# Side-chain replacements in an antibody against a CDGSH iron-binding domain

The target, an iron-binding zinc finger CDGSH type domain-containing protein, presents a chemically mixed site. An antibody Fv must accommodate acidic loops, aromatic side chains and a lysine-bearing helix all at once. Structures and binding effects alike are computed, not measured.

Target sequence: MEYSEAEKPPTIQIVAEGPYFVTGGIELEDTERGKGASFEHYALCRCGHSQNKPFCDGKHKQANFADPGVF

Starting design: VH: EVQLVQSGAEVKKPGDSLKISCKGSGYNFTYATIGWVRQKPGKGLEWMGIISMGNGRARYSPSSLGQVSISVDKSISTAYLQWSSLKASDTAMYYCARRVFIPSGNDFTYILRYWGQGTLVTVSS VL: QSVLTQPPSVSAAPGQKVTISCSGSNSDLEDYFFSWYQQLPETAPKLLIYEDSKRPSGIPDRFSGSKSGTSATLGITGLQTGDEADYYCGTFDLVLHEYVFGTGTKVTVL

Co-folded model of the target and the binder:
Amino acid sequence: MEYSEAEKPPTIQIVAEGPYFVTGGIELEDTERGKGASFEHYALCRCGHSQNKPFCDGKHKQANFADPGVF
Amino acid sequence: EVQLVQSGAEVKKPGDSLKISCKGSGYNFTYATIGWVRQKPGKGLEWMGIISMGNGRARYSPSSLGQVSISVDKSISTAYLQWSSLKASDTAMYYCARRVFIPSGNDFTYILRYWGQGTLVTVSS
Amino acid sequence: QSVLTQPPSVSAAPGQKVTISCSGSNSDLEDYFFSWYQQLPETAPKLLIYEDSKRPSGIPDRFSGSKSGTSATLGITGLQTGDEADYYCGTFDLVLHEYVFGTGTKVTVL
């Protein structure tokens, strides 16, 4: 159990004051290069300030991004 | 137990082609991210690039782009590093590593958690 | 360009403490987490510290890490001959989407 990495369904987690965390190898389509899972886990920009969009680069901290991400 | 097992040492001549391998086991590698790290004799660790096992797309460091090819065979959980024409300057130890996503509150990082044992490539006349 | 500079070598007697610095000039490094890797002679690197200060299971607490600004520090207390190795800091550059290693430090046990 202590290192059971049981497979979980693919998810997108909305992180308060931070990015979307994507797990489970969800396909991220680049319209220029087509379909495919980008990576097993990645983070997508929610704050709009990333210098490596669509991926989060931590700029939400410098921007003091304030959104609880609840719906 | 996660393991990365690399192919054996290689002795080659300039101009030879070469493909070395890194086979993963222990957990589902369907979407694993595998990185390659070079260490030239007496030098430090140098990042070469990564590949997604899931879609076969690679990203290369500037020094590796156009110099090597990174690929995968998803059916056998194996990543490859390949040269079409080796140079003496390619003499190095080559490691593969599994990159792991580490969440931390509203932040995150990536680490190189699991490493292969290395493949020594020697290129000499 | 993120360059992580480490001292080329440090040394101390068994039982003593050594520290290894890892510094860069890119201000984005203030927001990044650092890792440390140990490379014993003739072996693959092994993760020693992640998230600036956390130890993976199996790493003894005489290894410690910290970070201030764009600089990270690895501490080794109770130095043992088996700690003689090369040590590398590292971080993932989220803008370039690349891993970056420090220049490496050889620890010698006197």
């Amino acid at each position: 159990m202590e290192y059971s990495e049981a497979e979980k369904p693919p998810t997108i987690q909305i992180v308060a004051e931070g990015p979307y965390f994507v797990t489970g190898g969800i396909e991220l389509e680049d319209t220029e290069r087509g379909k495919g899972a980008s990576f097993e886990h990645y983070a997508l920009c929610r704050c709009g300030h990333s210098q490596n969009k669509p991926f989060c680069d931590g700029k939400h901290k410098q921007a003091n991004f304030a959104d609880p991400g609840v719906f | 137990e996660v393991q990365l097992v690399q192919s054996g040492a290689e002795v080659k001549k300039p101009g030879d082609s070469l493909k070395i391998s890194c086979k993963g086991s222990g957990y589902n590698f369907t979407y694993a991210t595998i990185g390659w790290v070079r260490q030239k004799p007496g030098k430090g660790l140098e990042w070469m690039g990564i590949i997604s096992m899931g879609n076969g797309r690679a990203r290369y460091s500037p020094s590796s782009l156009g110099q090597v090819s990174i690929s995968v065979d998803k059916s056998i959980s194996t990543a490859y590093l390949q040269w079409s024409s080796l140079k003496a300057s390619d003499t190095a130890m080559y490691y593969c590593a599994r990159r792991v996503f580490i969440p931390s509150g509203n932040d995150f990082t990536y680490i190189l958690r699991y490493w292969g044992q290395g493949t020594l490539v020697t290129v000499s006349s | 360009q993120s360059v992580l500079t480490q001292p080329p070598s440090v040394s101390a007697a068994p039982g003593q403490k050594v520290t290894i610095s890892c510094s860069g000039s890119n201000s984005d490094l203030e927001d990044y987490f650092f890792s440390w890797y140990q490379q014993l002679p003739e072996t693959a690197p092994k993760l020693l510290i992640y998230e600036d200060s956390k130890r993976p299971s199996g790493i003894p607490d005489r290894f410690s890490g910290s970070k201030s600004g764009t600089s990270a520090t690895l501490g080794i207390t109770g130095l043992q001959t088996g700690d003689e190795a090369d040590y590398y800091c590292g971080t993932f550059d989220l803008v370039l989407h690349e891993y970056v290693f420090g220049t490496g430090t050889k620890v010698t046990v006197l």

Numbering is sequential along each chain. Antibody residues are labelled VH or VL, and unlabelled residues belong to the target. Each mutant is built on the working design, the best so far, and its replacements are kept only if it is predicted to bind better.

## 1. VH 33, VH 57 and VL 28

Valine goes in place of VH Thr33, which touches Phe39; histidine in place of VH Arg57, which hydrogen-bonds to the Lys35 backbone; and leucine in place of VL Asp28, which pairs with Lys59. Predicted affinity is essentially unchanged. The valine still meets Phe39, and the histidine bonds to the Gly36 backbone. The Lys59 salt bridge disappears, so it may be dispensable or offset by relieving repulsion between VH Arg57 and Arg33.

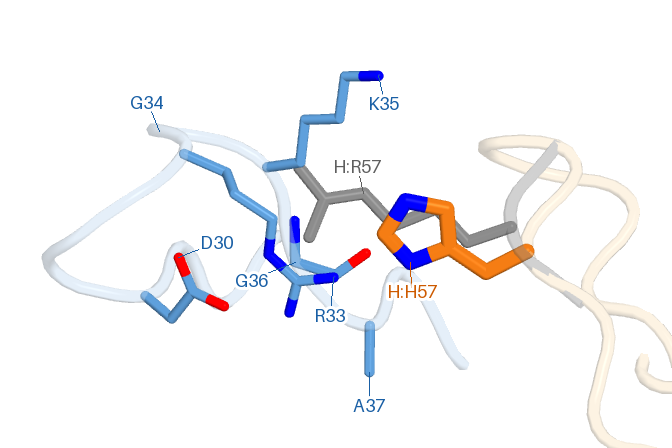
Histidine (orange) in place of VH Arg57 (gray), with target Arg33, Lys35 and Gly36 (blue). Dashes in these pictures mark polar contacts in a single prediction; the text counts only contacts that most of the models share.

## 2. VH 50, 57 and 107

This mutant has valine in place of VH Ile50, beside Phe39; lysine in place of VH Arg57, near Lys35; and valine in place of VH Asp107, which pairs with Lys61. The model points to weaker binding. The lysine finds Glu27, but Lys61 loses its salt bridge and its contacts with VL Asp31, which may outweigh that gain.

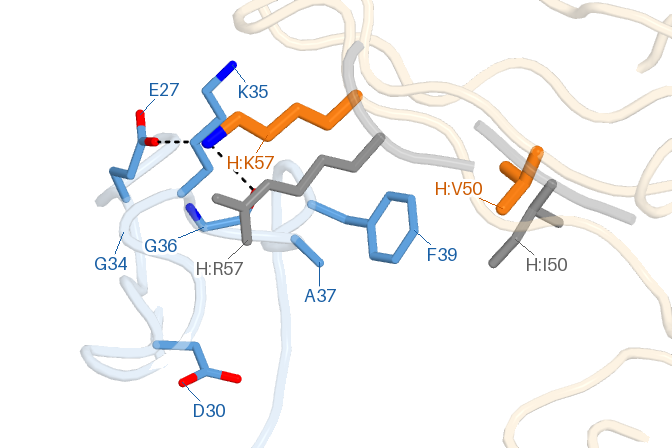
Lysine in place of VH Arg57 and valine in place of VH Ile50, with Glu27, Gly36 and Phe39.

## 3. VH 28 and VL 95

Tyrosine goes in place of VH Asn28, which hydrogen-bonds to Glu7, and aspartate in place of VL Val95, which rests against Gln51 and Asp57. Carrying both, the antibody is predicted to bind worse than the working design. The tyrosine lies along Glu5 to Glu7 without the hydrogen bond, and the new carboxylate probably repels Asp57.

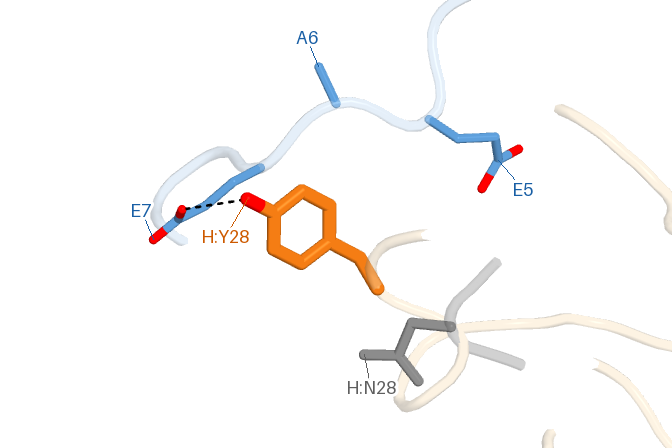
Tyrosine in place of VH Asn28, with Glu5, Ala6 and Glu7.

## 4. VL 31 and 97

Leucine goes in place of VL Asp31, which hydrogen-bonds to Lys61 and Gln62, and glutamine in place of VL His97, which grazes Phe39 and Asn52. Predicted affinity improves, and both replacements enter the working design.

The leucine keeps the main-chain bond to Lys61 and lies against Lys59, Lys61 and Gln62, whose methylene groups plausibly suit a nonpolar partner. The glutamine remains peripheral. Elsewhere, VH Arg113 and VH Tyr114 engage Glu2, so the gain cannot be assigned to one contact.

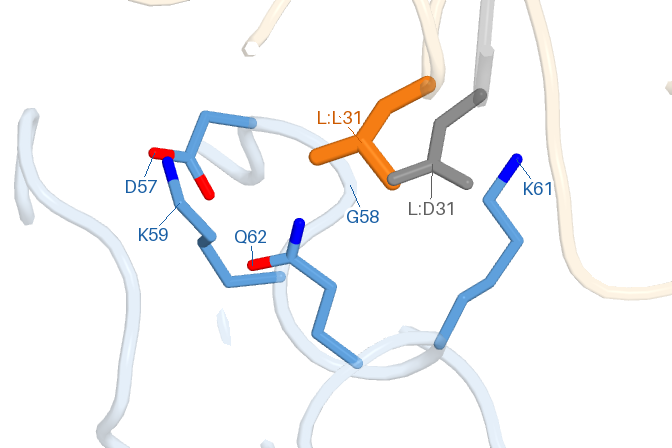
Leucine in place of VL Asp31, with Lys59, Lys61 and Gln62.

## 5. VH 33, 98 and 113

This mutant has tryptophan in place of VH Thr33, beside Phe39; threonine in place of VH Arg98, paired with Glu40; and histidine in place of VH Arg113, paired with Glu2. Much weaker binding is predicted. Both salt bridges vanish, and although the tryptophan bonds to Glu40, neither it nor VH Ile50 packs against Phe39. Lost charge pairing and excess bulk probably both contribute.

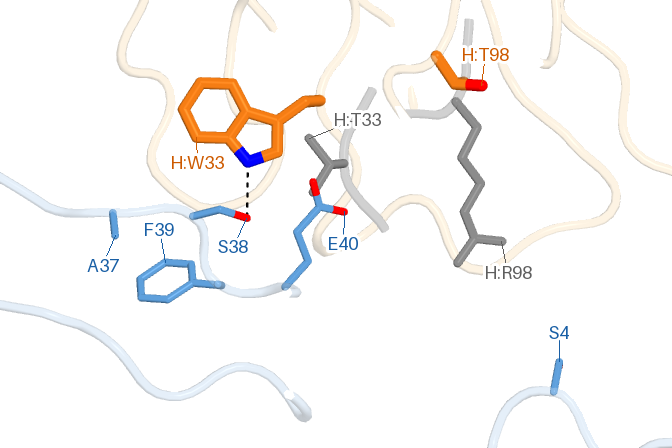
Tryptophan in place of VH Thr33 and threonine in place of VH Arg98, with Phe39 and Glu40.

## 6. VH 101 and 103

Proline goes in place of VH Phe101, which touches Phe21, His41 and Tyr42, and alanine in place of VH Pro103, also on Phe21. So altered, the antibody is expected to bind much like the working design. Both positions leave Phe21 and form main-chain bonds with Tyr3 and Met1, respectively, which may compensate.

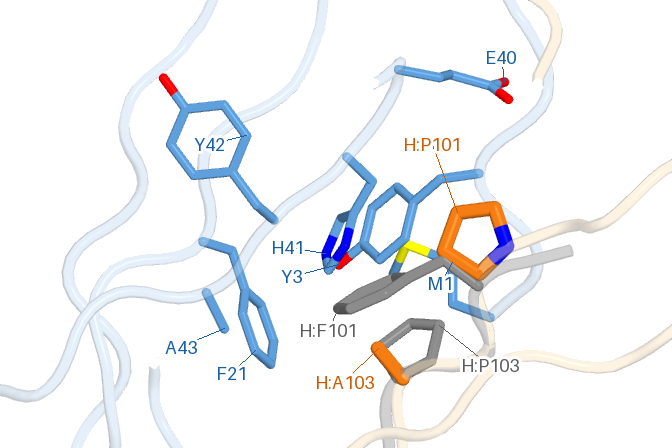
Proline in place of VH Phe101 and alanine in place of VH Pro103, with Met1, Tyr3 and Phe21.

## 7. VH 30, 101 and 110

The replacements are leucine in place of VH Thr30, which has no stable contact; tryptophan in place of VH Phe101, on Phe21, His41 and Tyr42; and arginine in place of VH Tyr110, bonded to the His41 backbone. Computed affinity falls. The tryptophan additionally reaches Tyr3 and Ala43, the arginine keeps the bond, and the leucine stays clear. These contacts do not explain the loss.

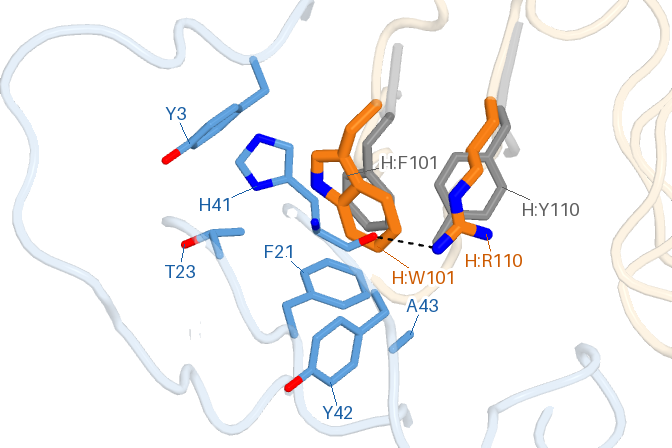
Tryptophan in place of VH Phe101 and arginine in place of VH Tyr110, with Tyr3, Phe21 and His41.

## 8. VH 31 and 33

Phenylalanine goes in place of both VH Tyr31, which touches Gly24, Gly25 and Glu40, and VH Thr33, beside Phe39. Binding is likely worse, by the model's estimate. VH Phe31 reaches Phe39, but VH Phe33 meets Glu40 instead and VH Ile50 loses Phe39. The resemblance to mutant 5 suggests that an aromatic ring crowds VH 33.

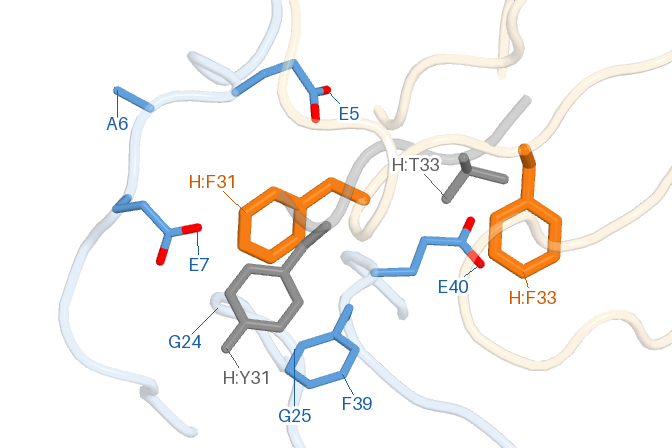
Phenylalanine in place of VH Tyr31 and VH Thr33, with Gly24, Gly25, Phe39 and Glu40.

## 9. VH 52 and 107

Tyrosine goes in place of VH Ser52, against Phe39, and threonine in place of VH Asp107, paired with Lys61. The mutant is predicted to bind about as well as the working design. The tyrosine only brushes Ser38, packing around Phe39 thins, and the threonine touches Lys61 without a salt bridge. Why these losses are tolerated is unclear, but the salt bridge appears nonessential.

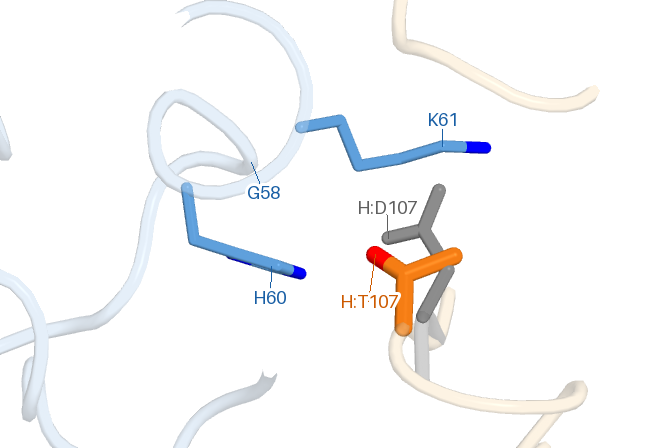
Threonine in place of VH Asp107, with Gly58, His60 and Lys61.

## 10. VH 113, VL 31 and VL 95

This mutant has glutamate in place of VH Arg113, paired with Glu2; aspartate in place of VL Leu31, against Lys59, Lys61 and Gln62; and glycine in place of VL Val95, on Asp57. Predicted affinity is reduced. The aspartate pairs with Lys61 but leaves Lys59, the glutamate has no lasting partner, and the glycine keeps only a main-chain bond to Asn52. Any of these losses could be responsible.

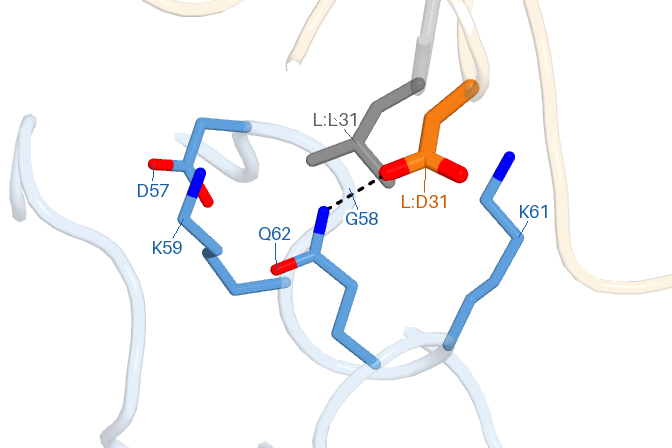
Aspartate in place of VL Leu31, with Lys59, Lys61 and Gln62.

## 11. VH 107 and 114

Phenylalanine goes in place of VH Asp107, paired with Lys61, and asparagine in place of VH Tyr114, bonded to Glu2. The computed result is poorer binding. The ring spreads over Gly58, His60 and Lys61, while the asparagine loses Glu2. VL Leu31 also gives up Lys59 and its bond to Lys61, suggesting that the ring disturbs the fit at the helix.

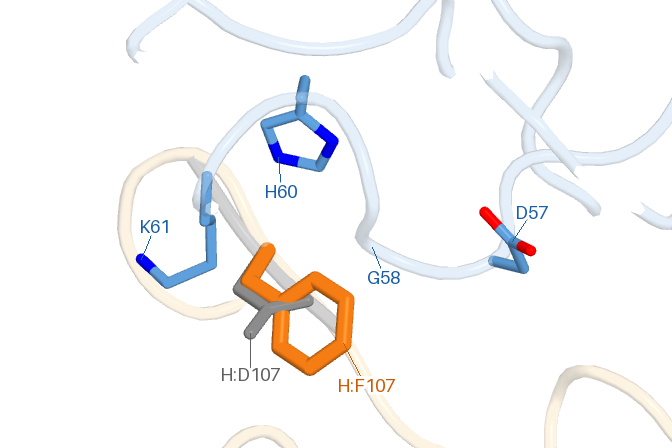
Phenylalanine in place of VH Asp107, with Gly58, His60 and Lys61.

## 12. VH 31 and VL 31

Histidine goes in place of VH Tyr31, on Gly24, Gly25 and Glu40, and isoleucine in place of VL Leu31, on Lys59, Lys61 and Gln62. With these, the antibody is expected to roughly match the working design. Both preserve the earlier contacts and the isoleucine adds Gly58, so either branched aliphatic residue seems to suit the helix.

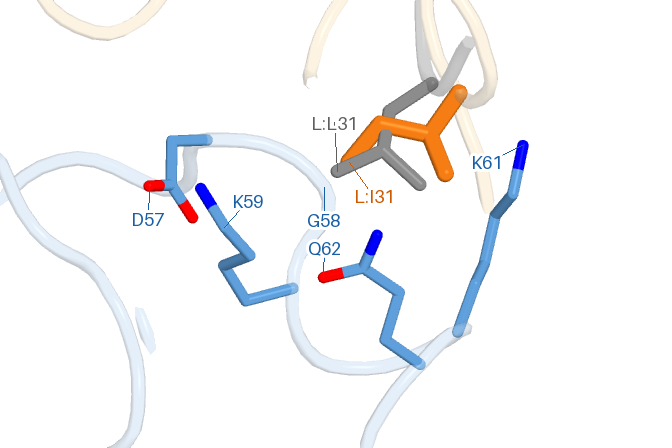
Isoleucine in place of VL Leu31, with Gly58, Lys59, Lys61 and Gln62.

## 13. VH 55 and 106

Tyrosine goes in place of VH Asn55, which grazes Glu27 and Ser38, and glycine in place of VH Asn106, which bonds to the Glu17 backbone and to His60. Modelled affinity declines. The tyrosine gains a bond to the Gly25 backbone, but the glycine retains only His60. Losing Glu17 and loosening the loop may cost more than the tyrosine adds.

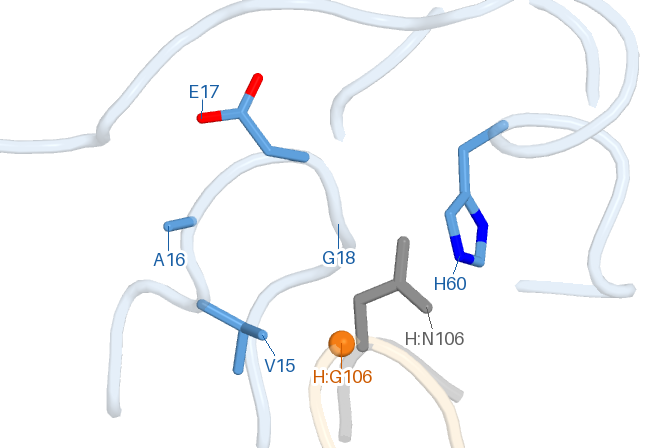
Glycine in place of VH Asn106, with Glu17, Gly18 and His60.

## 14. VH 31 and 33

This mutant has serine in place of VH Tyr31, on Gly24, Gly25 and Glu40, and isoleucine in place of VH Thr33, on Phe39. The prediction is for little change in binding. The serine touches only Glu40, while the isoleucine spans Phe39 and Glu40. VH 31 apparently needs no ring, and VH 33 accepts modest extra bulk.

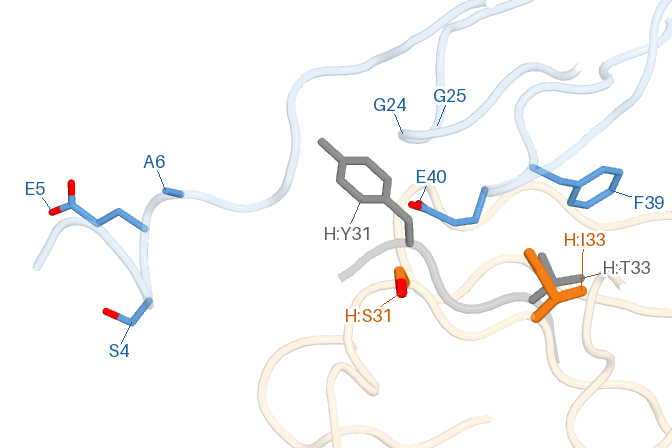
Serine in place of VH Tyr31 and isoleucine in place of VH Thr33, with Gly24, Gly25, Phe39 and Glu40.

## 15. VL 94 and 95

Valine goes in place of VL Leu94 and isoleucine in place of VL Val95; both original residues touch Asp57 and bond to Asn52 through their main chains. Carrying the pair, the antibody is predicted to bind less well than the working design. The valine loses Asn52, the isoleucine loses Asp57, and VL Leu31 no longer packs against Lys59 or Lys61. The combination may shift the VL loops.

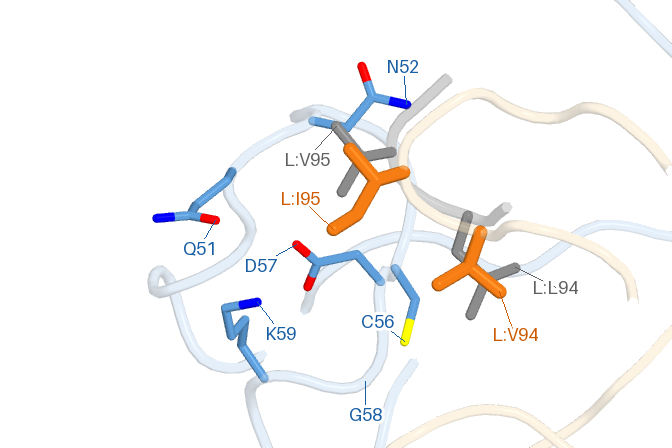
Valine in place of VL Leu94 and isoleucine in place of VL Val95, with Asn52, Asp57 and Lys59.

## 16. VH 53, 55 and 57

The replacements are glycine in place of VH Met53, which has no stable contact; arginine in place of VH Asn55, which grazes Glu27 and Ser38; and asparagine in place of VH Arg57, now paired with Glu27. Predicted affinity rises, and all three join the working design.

The arginine bonds to the backbone of Gly25, Ser38 and Phe39, and the asparagine to that of Gly36 and Ser38. Exposed loop backbone plausibly suits these hydrogen-bond donors, and the glycine, just reaching Glu40, may help them settle. Their individual contributions are unresolved.

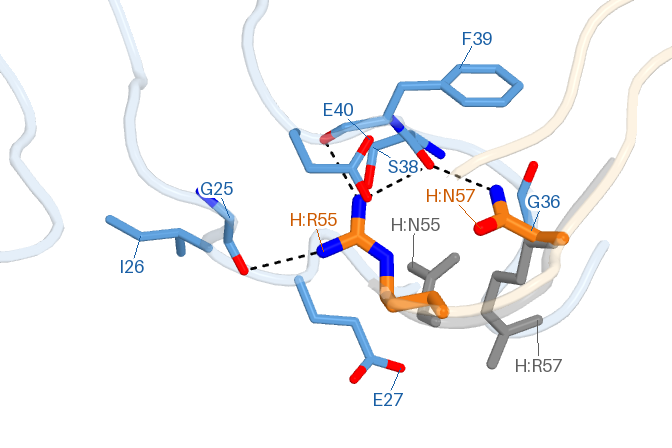
Asparagine in place of VH Arg57 and arginine in place of VH Asn55, with Gly25, Glu27, Gly36, Ser38 and Phe39.

## 17. VH 33 and VL 95

Aspartate goes in place of VH Thr33, which touches Phe39 and now bonds to Glu40, and isoleucine in place of VL Val95, on Asp57 and bonded to Asn52. The model indicates better binding, and both are carried forward.

The aspartate keeps Phe39 and bonds to the Glu40 backbone despite their like charges, which nearby arginines may offset. The isoleucine retains its predecessor's contacts and adds Gln51. It also appears in mutant 15, so its effect may depend on context, such as keeping VL Leu94.

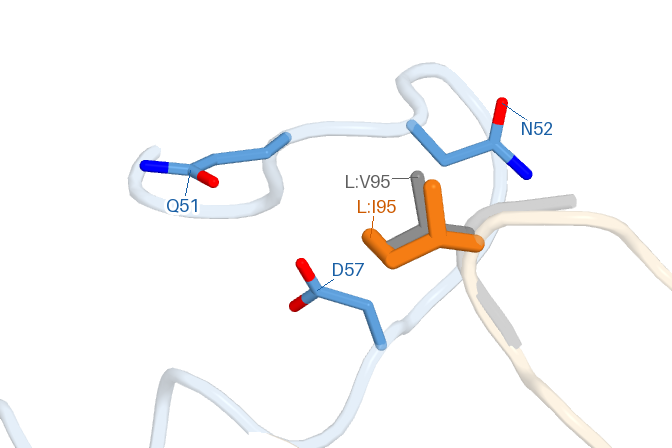
Isoleucine in place of VL Val95, with Gln51, Asn52 and Asp57.

## 18. VH 113 and VL 34

Aspartate goes in place of VH Arg113, which engages Glu2 and Tyr3, and valine in place of VL Phe34, which has no stable contact. This mutant is expected to bind worse than the working design. The aspartate only grazes Met1, the valine stays clear, and VH Arg98 loses a salt bridge to Glu5. As in mutants 5 and 10, the acidic N-terminus seems to favor arginine at VH 113, although that position is never changed alone.

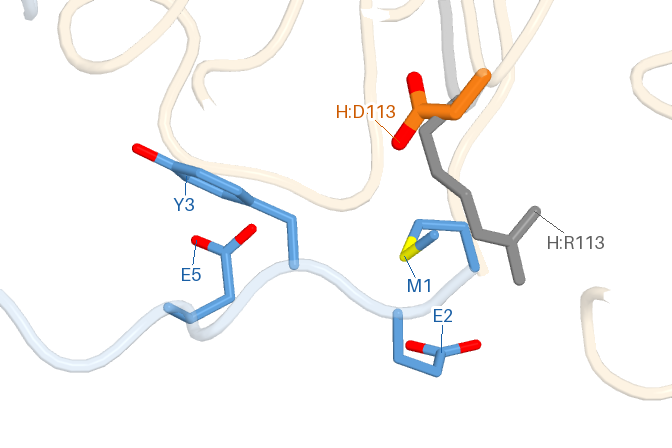
Aspartate in place of VH Arg113, with Met1, Glu2, Tyr3 and Glu5.

## The final design and what the target favors

Mutant 17 is the best overall and is predicted to bind far better than the starting design, with a confidently modelled interface. It carries VH Asp33, Gly53, Arg55 and Asn57, together with VL Leu31, Ile95 and Gln97.

Final design: VH: EVQLVQSGAEVKKPGDSLKISCKGSGYNFTYADIGWVRQKPGKGLEWMGIISGGRGNARYSPSSLGQVSISVDKSISTAYLQWSSLKASDTAMYYCARRVFIPSGNDFTYILRYWGQGTLVTVSS VL: QSVLTQPPSVSAAPGQKVTISCSGSNSDLELYFFSWYQQLPETAPKLLIYEDSKRPSGIPDRFSGSKSGTSATLGITGLQTGDEADYYCGTFDLILQEYVFGTGTKVTVL

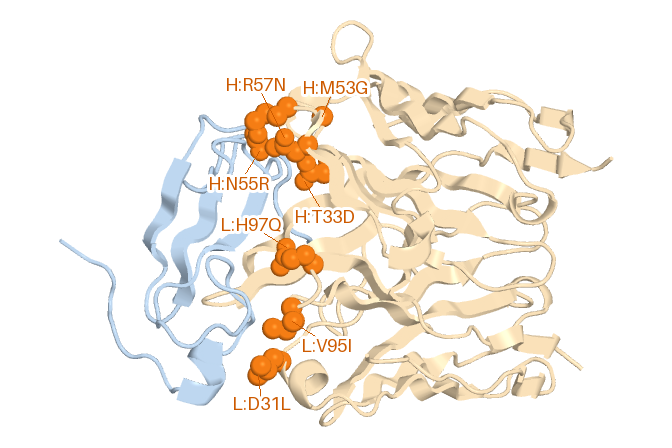
The final complex, with the target pale blue, the antibody pale orange and side chains that differ from the start as orange spheres.

The predictions favor positive charge facing the acidic regions: VH Arg113 at Glu2, VH Arg98 at Glu5, and VH Arg55 at Glu27 and Glu40. They also favor polar side chains that reach target backbone, namely VH Arg55, Asn57 and Asn106. VH Phe101 and VH Phe108 cover the surface around Phe21, although the former can be exchanged and the latter is untested.

On VL, the preference is for branched aliphatic residues at position 31, against Lys59, Lys61 and Gln62, and at positions 94 and 95, against Asp57. Beside Phe39, VH 33 does best with a compact side chain.

The predictions argue against aromatic bulk at VH 33, loss of arginine at VH 113, glycine at VH 106, and aspartate or glycine at VL 95. Because every mutant combines replacements, each of these preferences remains an inference.